# Refining a nanobody against a GYD domain-containing protein

The target is a GYD domain-containing protein from a Chloroflexota bacterium.

Target sequence: MVRHRLHFVVALGRYNEGVQWVREMNEACRKAGCVEGRLWAIGFGNTNECVLEYEYPDIATMDSDVTKFQSTAETMAIFRRGTQVRAPEHWPWDELLVEAPLLA

Starting nanobody, numbered sequentially rather than by an antibody scheme: QVQLVESGGGSVQAGGSLRLSCAASGYDFSKYAYAWFRQAPGKGDERVAVISSDGSSTNYADSVKGRFTISQDNAKNTVYLQMNSLKPEDTALYYCASGSNPEYPKFMINWGQGTQVTVSS

In silico complex, binder last:
């Protein structure tokens, strides 16, 4: 199991636009047969910090999904539009979490 | 303000050359990997070229290998795409992107608006 997490900050006063962007992203992903993301808001300490998380059974499946995502005009256009709602002083960043096996 | 701004697009005849520029502002430029993508009419996006954050590694789509070169100038916070031996099939909206993971360079998280390249036969 792997999780790809996109960390970003929505510009002050534009949080609901950020949420709407994620909803549109997920609708486009569903139409294209891509994995839908879960939006996490930071519940304590920092205003408008968000994590958009995608989960896959393995890295090969993630790579296939990203390829499909990037070859689909609608998903790419919506994803690129996300730069319009993001706080300009905060770089987005990503991380990959790989499930560690609990060995006997 | 964090921005990627493309320039250098235009019209050229087949066999010609163009150099695209992507200026990054509001960035710690050397921290991130960069890519050029293109979208041709009626087609999905294609990742054309990727350069690692330290400039040590590059990767190209098979359709452009040997013809296109990605490079960077850290002093100018700029990524370039040198396009040689252009074909009508290279006609597209070209846009640059930035990411933060050189080990997964396929995924980009910031985007420019694009510059049009048109190659006539």
């Amino acid at each position: 199991m792997v999780r790809h997490r996109l960390h970003f900050v929505v510009a002050l006063g534009r949080y609901n636009e950020g949420v709407q962007w994620v909803r549109e992203m997920n609708e486009a992903c569903r139409k294209a047969g891509c994995v839908e993301g879960r939006l996490w808001a930071i519940g304590f300490g920092n205003t408008n910090e968000c994590v958009l998380e995608y989960e896959y059974p393995d890295i090969a499946t993630m790579d296939s999904d990203v390829t499909k995502f990037q070859s689909t005009a609608e998903t790419m256009a919506i994803f690129r539009r996300g730069t319009q709602v993001r706080a300009p002083e905060h770089w987005p960043w990503d991380e990959l979490l790989v499930e560690a096996p609990l060995l006997a | 303000q964090v921005q990627l701004v493309e320039s250098g697009g235009g019209s050229v005849q087949a066999g010609g050359s163009l150099r695209l520029s992507c200026a990054a502002s509001g960035y710690d430029f050397s921290k991130y990997a960069y890519a050029w993508f293109r979208q041709a009419p009626g087609k999905g996006d294609e990742r054309v070229a990727v350069i690692s954050s330290d400039g040590s590694s590059t990767n190209y789509a098979d359709s452009v290998k040997g013809r296109f070169t990605i490079s960077q100038d850290n002093a100018k916070n700029t990524v370039y795409l040198q396009m040689n031996s252009l074909k009508p099939e290279d006609t597209a909206l070209y846009y640059c992107a930035s990411g933060s993971n050189p080990e997964y360079p396929k995924f980009m998280i910031n985007w420019g608006q694009g510059t049009q390249v048109t190659v006539s036969s």

Every structure and binding outcome here is computed, not measured.

## Round 1: G26M+K106Y

Once G26M+K106Y is adopted, the binder is predicted to hold the target more loosely. Gly26 in CDR1 only grazes target Trp91, but Lys106 in CDR3 forms a salt bridge with target Asp63 and hydrogen bonds with Thr67 and Gln70. Tyrosine cannot supply that positive charge, which may matter, although the variant cannot be placed reliably enough to tell. The starting sequence remains the working design.

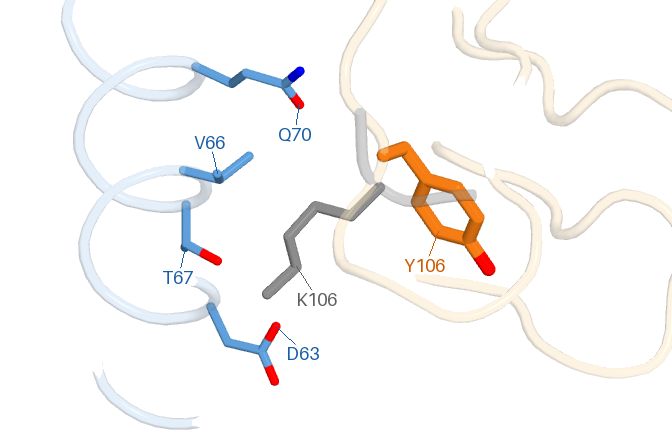
K106Y beside target Asp63, Val66, Thr67 and Gln70, with the old side chain gray, the new one orange and target residues blue. Here and below, any dashes link polar atoms that lie close in one sampled model; some don't hold up in repeat predictions, and the text doesn't count them.

## Round 2: Y27L+N110Y

Y27L+N110Y makes the nanobody a worse binder in the prediction. Tyr27 in CDR1 rests against target Trp91, and Asn110 in CDR3 against the neighboring Pro92. The swaps remove one ring and add another along the same target loop, possibly spoiling the fit, but the new contacts are uncertain. Neither swap is kept.

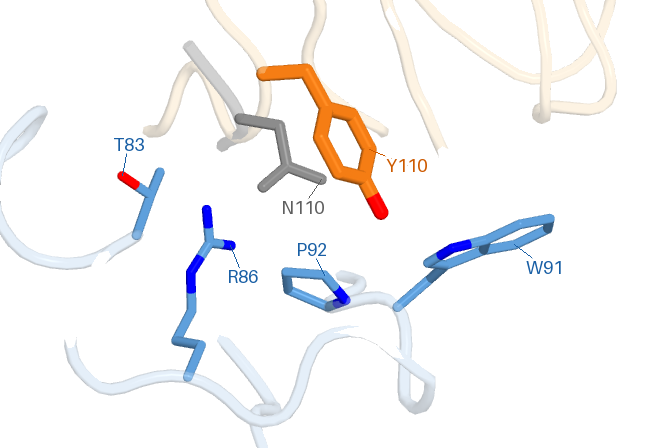
N110Y with target Thr83, Arg86, Trp91 and Pro92.

## Round 3: D28T+K106F

If you make D28T+K106F, predicted binding goes down. Asp28 in CDR1 has no lasting contact to lose, whereas phenylalanine at 106 can form neither a salt bridge to target Asp63 nor side-chain hydrogen bonds. That makes the lysine swap the likelier cause, though no dependable complex emerges to confirm it. The working design stays.

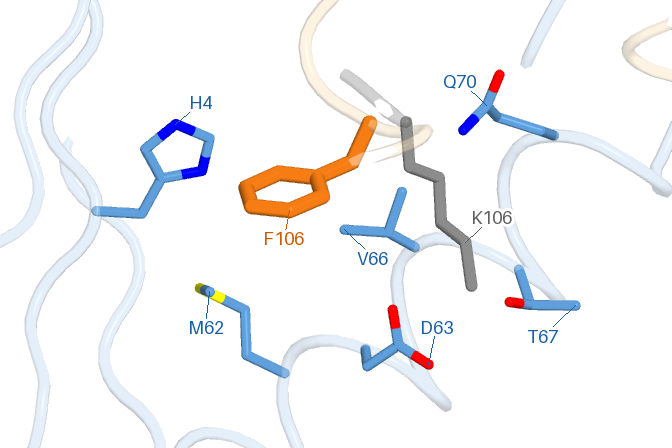
K106F laid onto the earlier design's pose, near target Asp63, Val66, Thr67 and Gln70.

## Round 4: Y32F+S100R

With Y32F+S100R in place, the modelled grip loosens. Tyr32 in CDR1 lies against target Trp91, while Ser100 in CDR3 hydrogen-bonds to the side chain and backbone of target Asp94. Phenylalanine keeps the ring and arginine could suit an acidic partner, so simple chemistry does not explain the result, and the variant's position is unresolved. The pair is dropped.

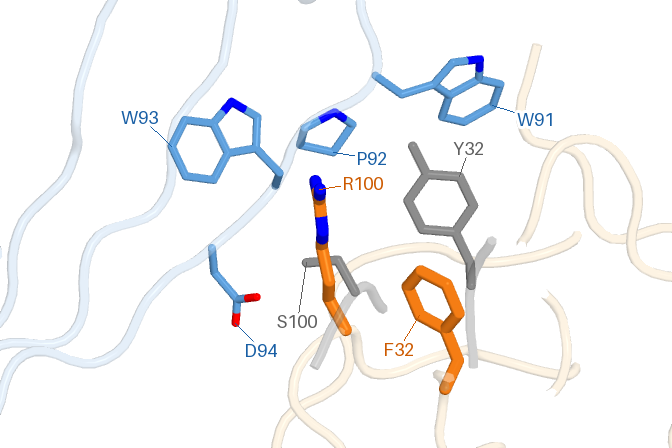
S100R and Y32F with target Trp91, Pro92, Trp93 and Asp94.

## Round 5: S98G+Y104P

S98G+Y104P, both in CDR3, is expected to make binding worse. Ser98 has no stable partner, but Tyr104 covers Met62 and Val66 on a target helix. Proline removes that broad ring and constrains the backbone, while glycine adds flexibility. Either could disturb the loop, and no trustworthy binding geometry is found. Both are discarded.

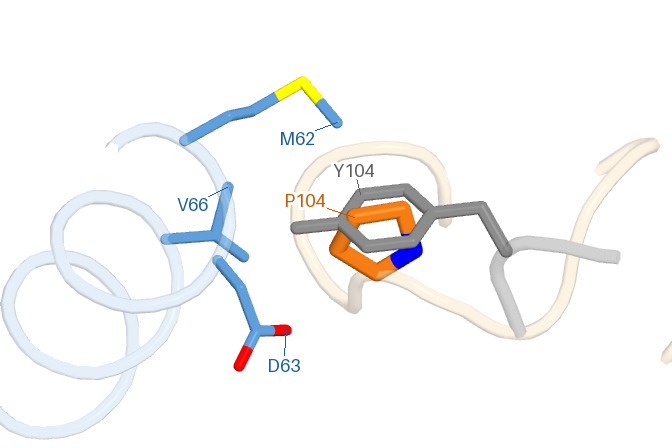
Y104P laid onto the earlier design's pose, beside target Met62, Asp63 and Val66.

## Round 6: S100H+N110S

Make S100H+N110S, and computed binding falls. Histidine may not reproduce the hydrogen bonds from binder Ser100 to target Asp94, and a serine at 110 offers target Pro92 less surface than asparagine does. These remain guesses, since the model cannot settle where the variant sits. The working design is unchanged.

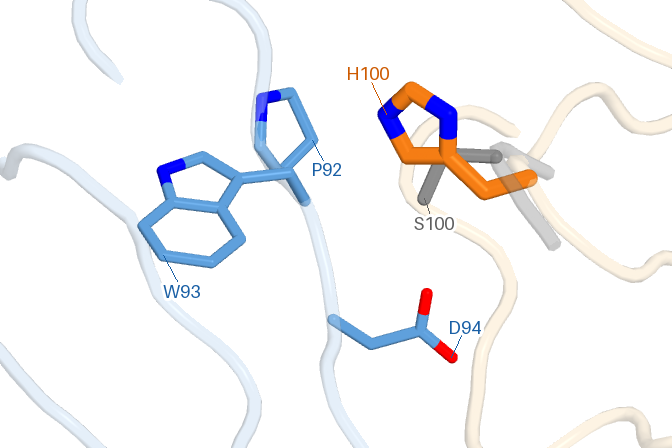
S100H laid onto the earlier design's pose, near target Pro92, Trp93 and Asp94.

## Round 7: Y27H+K106L

Once Y27H+K106L is introduced, the predicted hold is weaker. Histidine offers target Trp91 a smaller ring, and leucine removes the charge that pairs with target Asp63. The arrangement is again uncertain. Aromatic and aliphatic replacements for binder Lys106 have now both fared poorly, suggesting that its charge matters, although each came with another swap. This pair is set aside.

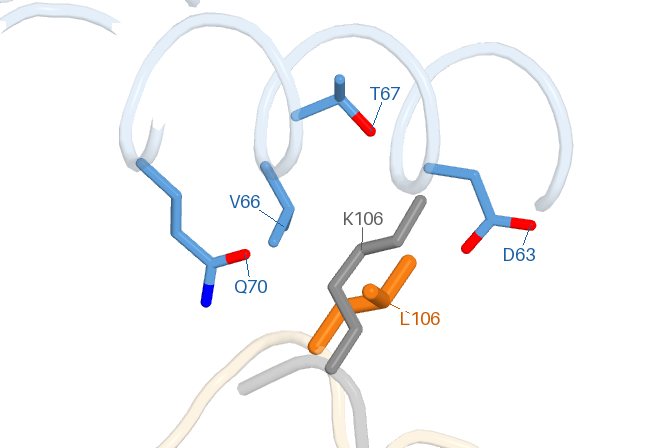
K106L with target Asp63, Val66, Thr67 and Gln70.

## Round 8: Y27T+Y32M+Y104R+M108W

Y27T+Y32M+Y104R+M108W leaves the nanobody binding worse, by prediction. It removes the CDR1 tyrosines flanking target Trp91 and the CDR3 tyrosine over target Met62 and Val66. It also adds bulk where binder Met108 just brushes target Phe79. With so many swaps and no credible placement, the cause cannot be singled out. None is retained.

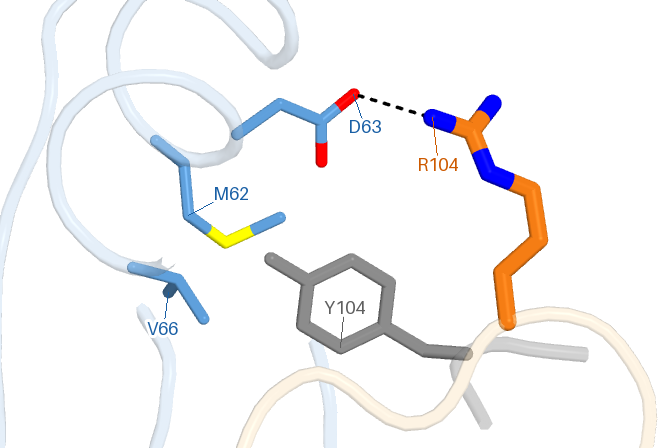
Y104R beside target Met62, Asp63 and Val66.

## Round 9: Y32A+F107S

If you make Y32A+F107S, predicted binding goes up sharply. Ala32 gives up the tyrosine's contact with target Trp91. In CDR3, Phe107 sits against target His4, Val66 and Phe79, whereas Ser107 hydrogen-bonds to His4 and Asp94, polar residues on the target's strands.

The surroundings shift too. Binder Pro105 gains contact with target Gln70 and Met76, and framework Gln39 bonds to the backbone of target Ala73. Meanwhile, binder Tyr95 loses its hydrogen bond to target Arg80, Ser100 its bond to the Asp94 backbone, and Lys106 its packing against Asp63.

Removing bulk plausibly lets the binder settle differently, with serine satisfying polar groups that phenylalanine cannot. The swaps share the credit, and this variant becomes the working design.

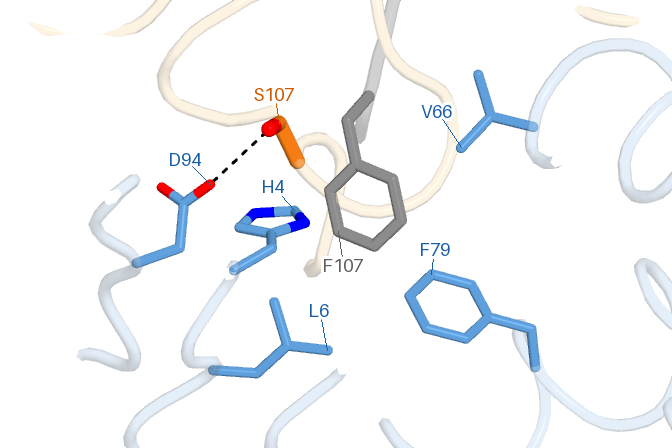
F107S among target His4, Leu6, Val66, Phe79 and Asp94.

## Round 10: G26H+I109T

With G26H+I109T adopted, the binder is expected to bind about as before. His26 only skims target Trp91. In CDR3, Ile109 touches target Leu6, Pro92 and Trp93; Thr109 keeps Pro92 and adds a hydrogen bond to target Arg86 involving the backbone. Framework Trp111 loses a backbone hydrogen bond with target Thr83. Gains and losses seem to cancel, and the round 9 design stays.

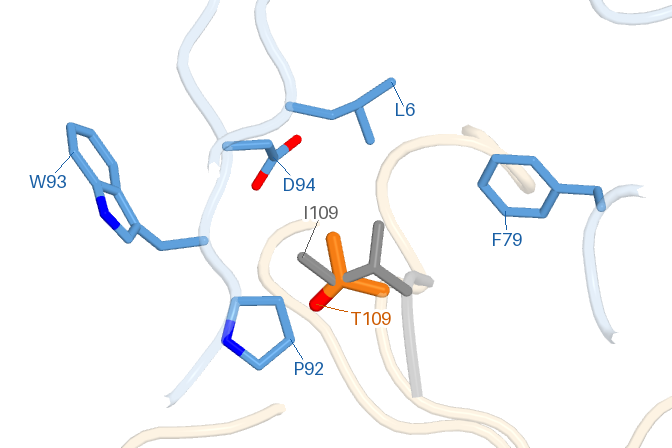
I109T with target Leu6, Phe79, Pro92, Trp93 and Asp94.

## Round 11: Y27T+S100V+Y104R+S107D

Y27T+S100V+Y104R+S107D makes modelled binding far worse. The swaps remove the ring against target Trp91, the hydroxyl at 100 that bonds to target Asp94, and Tyr104, which now hydrogen-bonds to target Asp63 as well as covering Met62 and Val66. Aspartate at 107 could also repel Asp94. The variant has no reliable fit to test these ideas, and it is dropped.

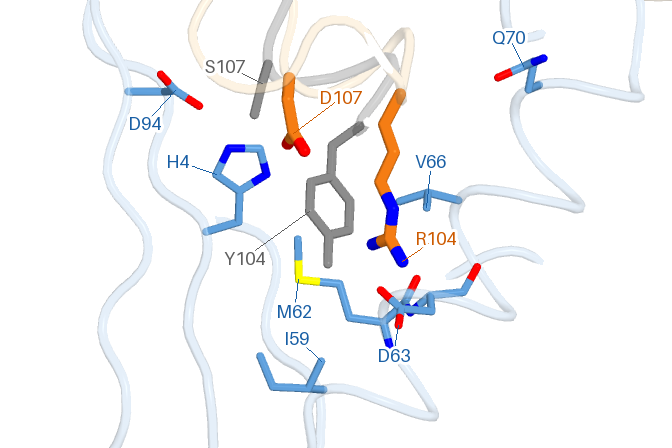
Y104R and S107D laid onto the earlier design's pose, near target His4, Met62, Asp63, Val66 and Asp94.

## Round 12: Y104F+P105D

Make Y104F+P105D, and predicted binding drops steeply. Phe104 lacks the hydroxyl that bonds to target Asp63 and retains only Met62. Pro105 touches target Val66, Gln70 and Met76, but Asp105 retains only Gln70, probably because a charge suits this largely nonpolar patch poorly.

Binder Gln39, Lys106 and Ser107 also lose their respective contacts with target Ala73, Phe79 and His4, suggesting that the disturbance spreads. Neither swap is carried forward.

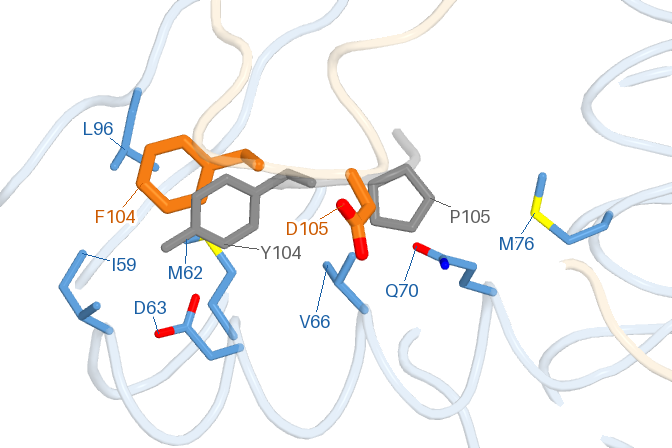
Y104F and P105D with target Met62, Asp63, Val66, Gln70 and Met76.

## Round 13: Y104F+S107N

Once Y104F+S107N is in place, the binder is computed to hold on much more loosely. Position 104 again loses the hydroxyl for target Asp63, and asparagine may be too long to copy the bonds from Ser107 to target His4 and Asp94. The model yields no convincing complex, so the effects cannot be separated. The working design stands.

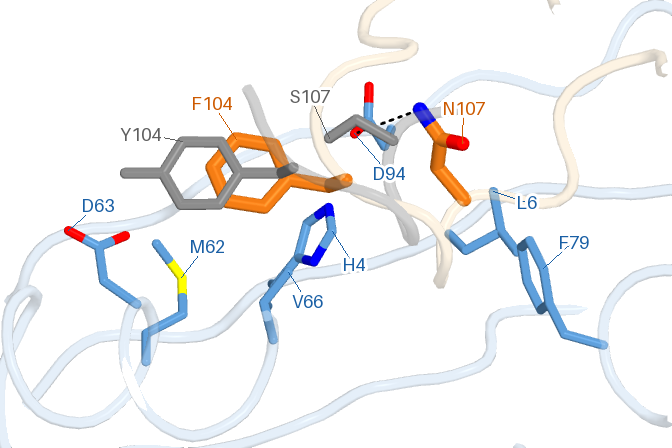
Y104F and S107N with target His4, Met62, Asp63, Val66 and Asp94.

## Round 14: S100R+I109T

S100R+I109T makes the nanobody a better binder in the prediction. Ser100 hydrogen-bonds to target Asp94; Arg100 lies along that residue and bonds to its backbone, with no salt bridge seen. Thr109 keeps target Pro92 and Trp93 but lets go of Leu6. Binder Tyr104 loses packing against target Asp63, and the hydrogen bonds from Ser107 to target His4 and Trp111 to target Thr83 disappear.

The near-neutral result with I109T in round 10 hints that arginine's longer reach helps, without isolating it. S100R also appeared in the weaker round 4 variant, so its value may depend on the surrounding sequence. Both swaps join the working design.

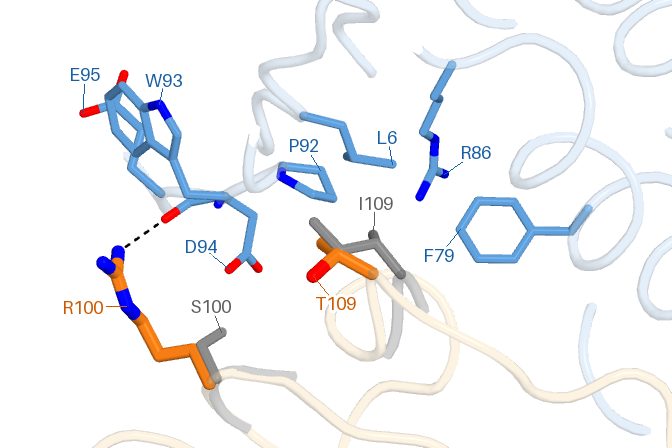
I109T and S100R near target Leu6, Pro92, Trp93 and Asp94.

## Round 15: Y27K+D28T+P105V+N110L

If you make Y27K+D28T+P105V+N110L, expected binding goes up. Lys27 exchanges ring packing against target Trp91 for a hydrogen bond involving the backbone, while Thr28, like the aspartate, hardly reaches Trp91. Val105 keeps target Gln70 and Met76 and trades Val66 for Phe69, a natural partner for a nonpolar side chain. Leu110 leaves target Pro92 and lightly brushes Thr83 and Arg86.

Elsewhere, binder Val2 gains a backbone hydrogen bond with target Arg86, Phe29 meets target Trp93, and Tyr104 regains packing against target Asp63. The benefit may come from this wider adjustment, and no single swap can claim it. All enter the working design.

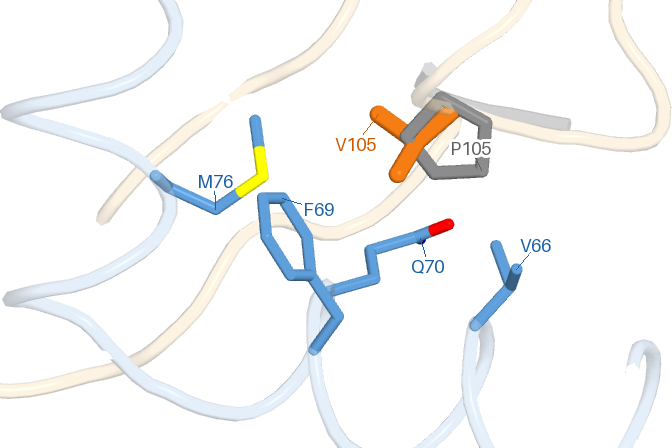
P105V with target Val66, Phe69, Gln70 and Met76.

## Round 16: Y104Q+S107T

With Y104Q+S107T adopted, the predicted grip is far looser. Gln104 touches only target Val66, giving up Met62 and Asp63. Thr107 rests against target Asp94 without serine's hydrogen bond, perhaps because its extra methyl group misdirects the hydroxyl. Binder Phe29 also loses target Trp93, and a restored bond from Gln39 to the target's Ala73 backbone apparently cannot compensate. The swaps are not kept.

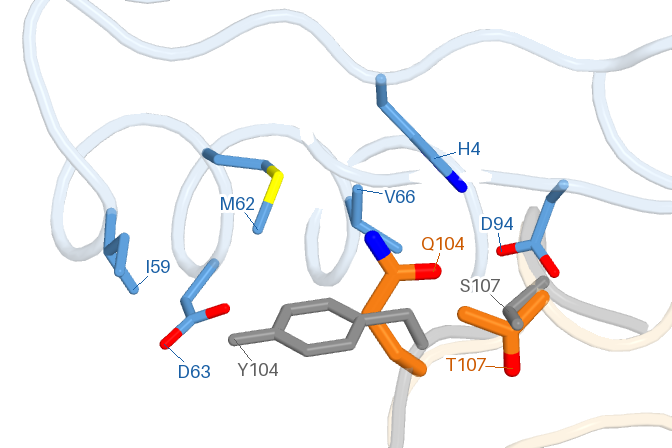
Y104Q and S107T with target His4, Met62, Asp63, Val66 and Asp94.

## What this target wants from a binder

The best design is the one from round 15, carrying Y27K+D28T+Y32A+S100R+P105V+F107S+I109T+N110L. It is predicted to bind far better than the start, with a confidently modelled interface.

Final sequence: QVQLVESGGGSVQAGGSLRLSCAASGKTFSKAAYAWFRQAPGKGDERVAVISSDGSSTNYADSVKGRFTISQDNAKNTVYLQMNSLKPEDTALYYCASGRNPEYVKSMTLWGQGTQVTVSS

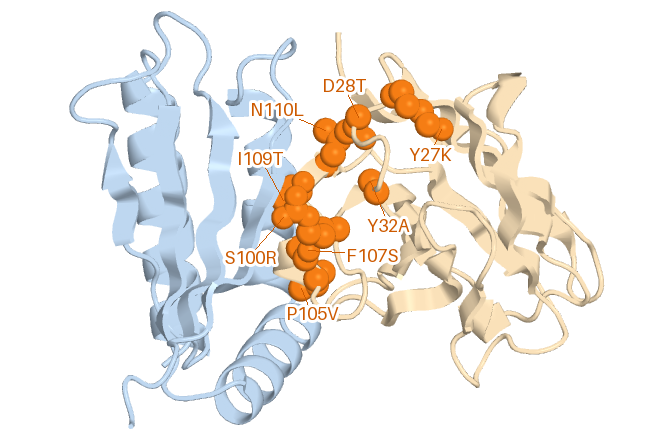
The final complex, with the target pale blue, the binder pale orange and side chains that differ from the start as orange spheres.

Against the target's helices, the predictions favor tyrosine at binder position 104, whose ring covers Met62 and Val66 while its hydroxyl bonds to Asp63. They favor a compact nonpolar residue at 105, facing Phe69 and Met76, and lysine at 106, which now pairs with target Asp65 and lies against Tyr54, Phe69 and Phe79.

Around target Asp94, they favor hydrogen-bond donors of the right length: a small serine at 107 and, in this background, arginine at 100. Thr109 complements these by bonding to the backbone of target Pro92.

CDR1 meets the target's Trp91 to Trp93 stretch through Phe29 and a backbone-mediated bond at Lys27, so the original tyrosines at 27 and 32 appear dispensable. The unchanged framework also carries the interface: Gln1 and Val2 meet the target loop around Pro88, while Gln39, Asp45, Tyr95 and Trp111 surround target Arg80.

The predictions discourage replacing Tyr104, making 105 acidic, removing the charge at 106, or putting anything larger than serine at 107. Because swaps were always tested in combination, these are recurring or chemically plausible trends rather than isolated effects.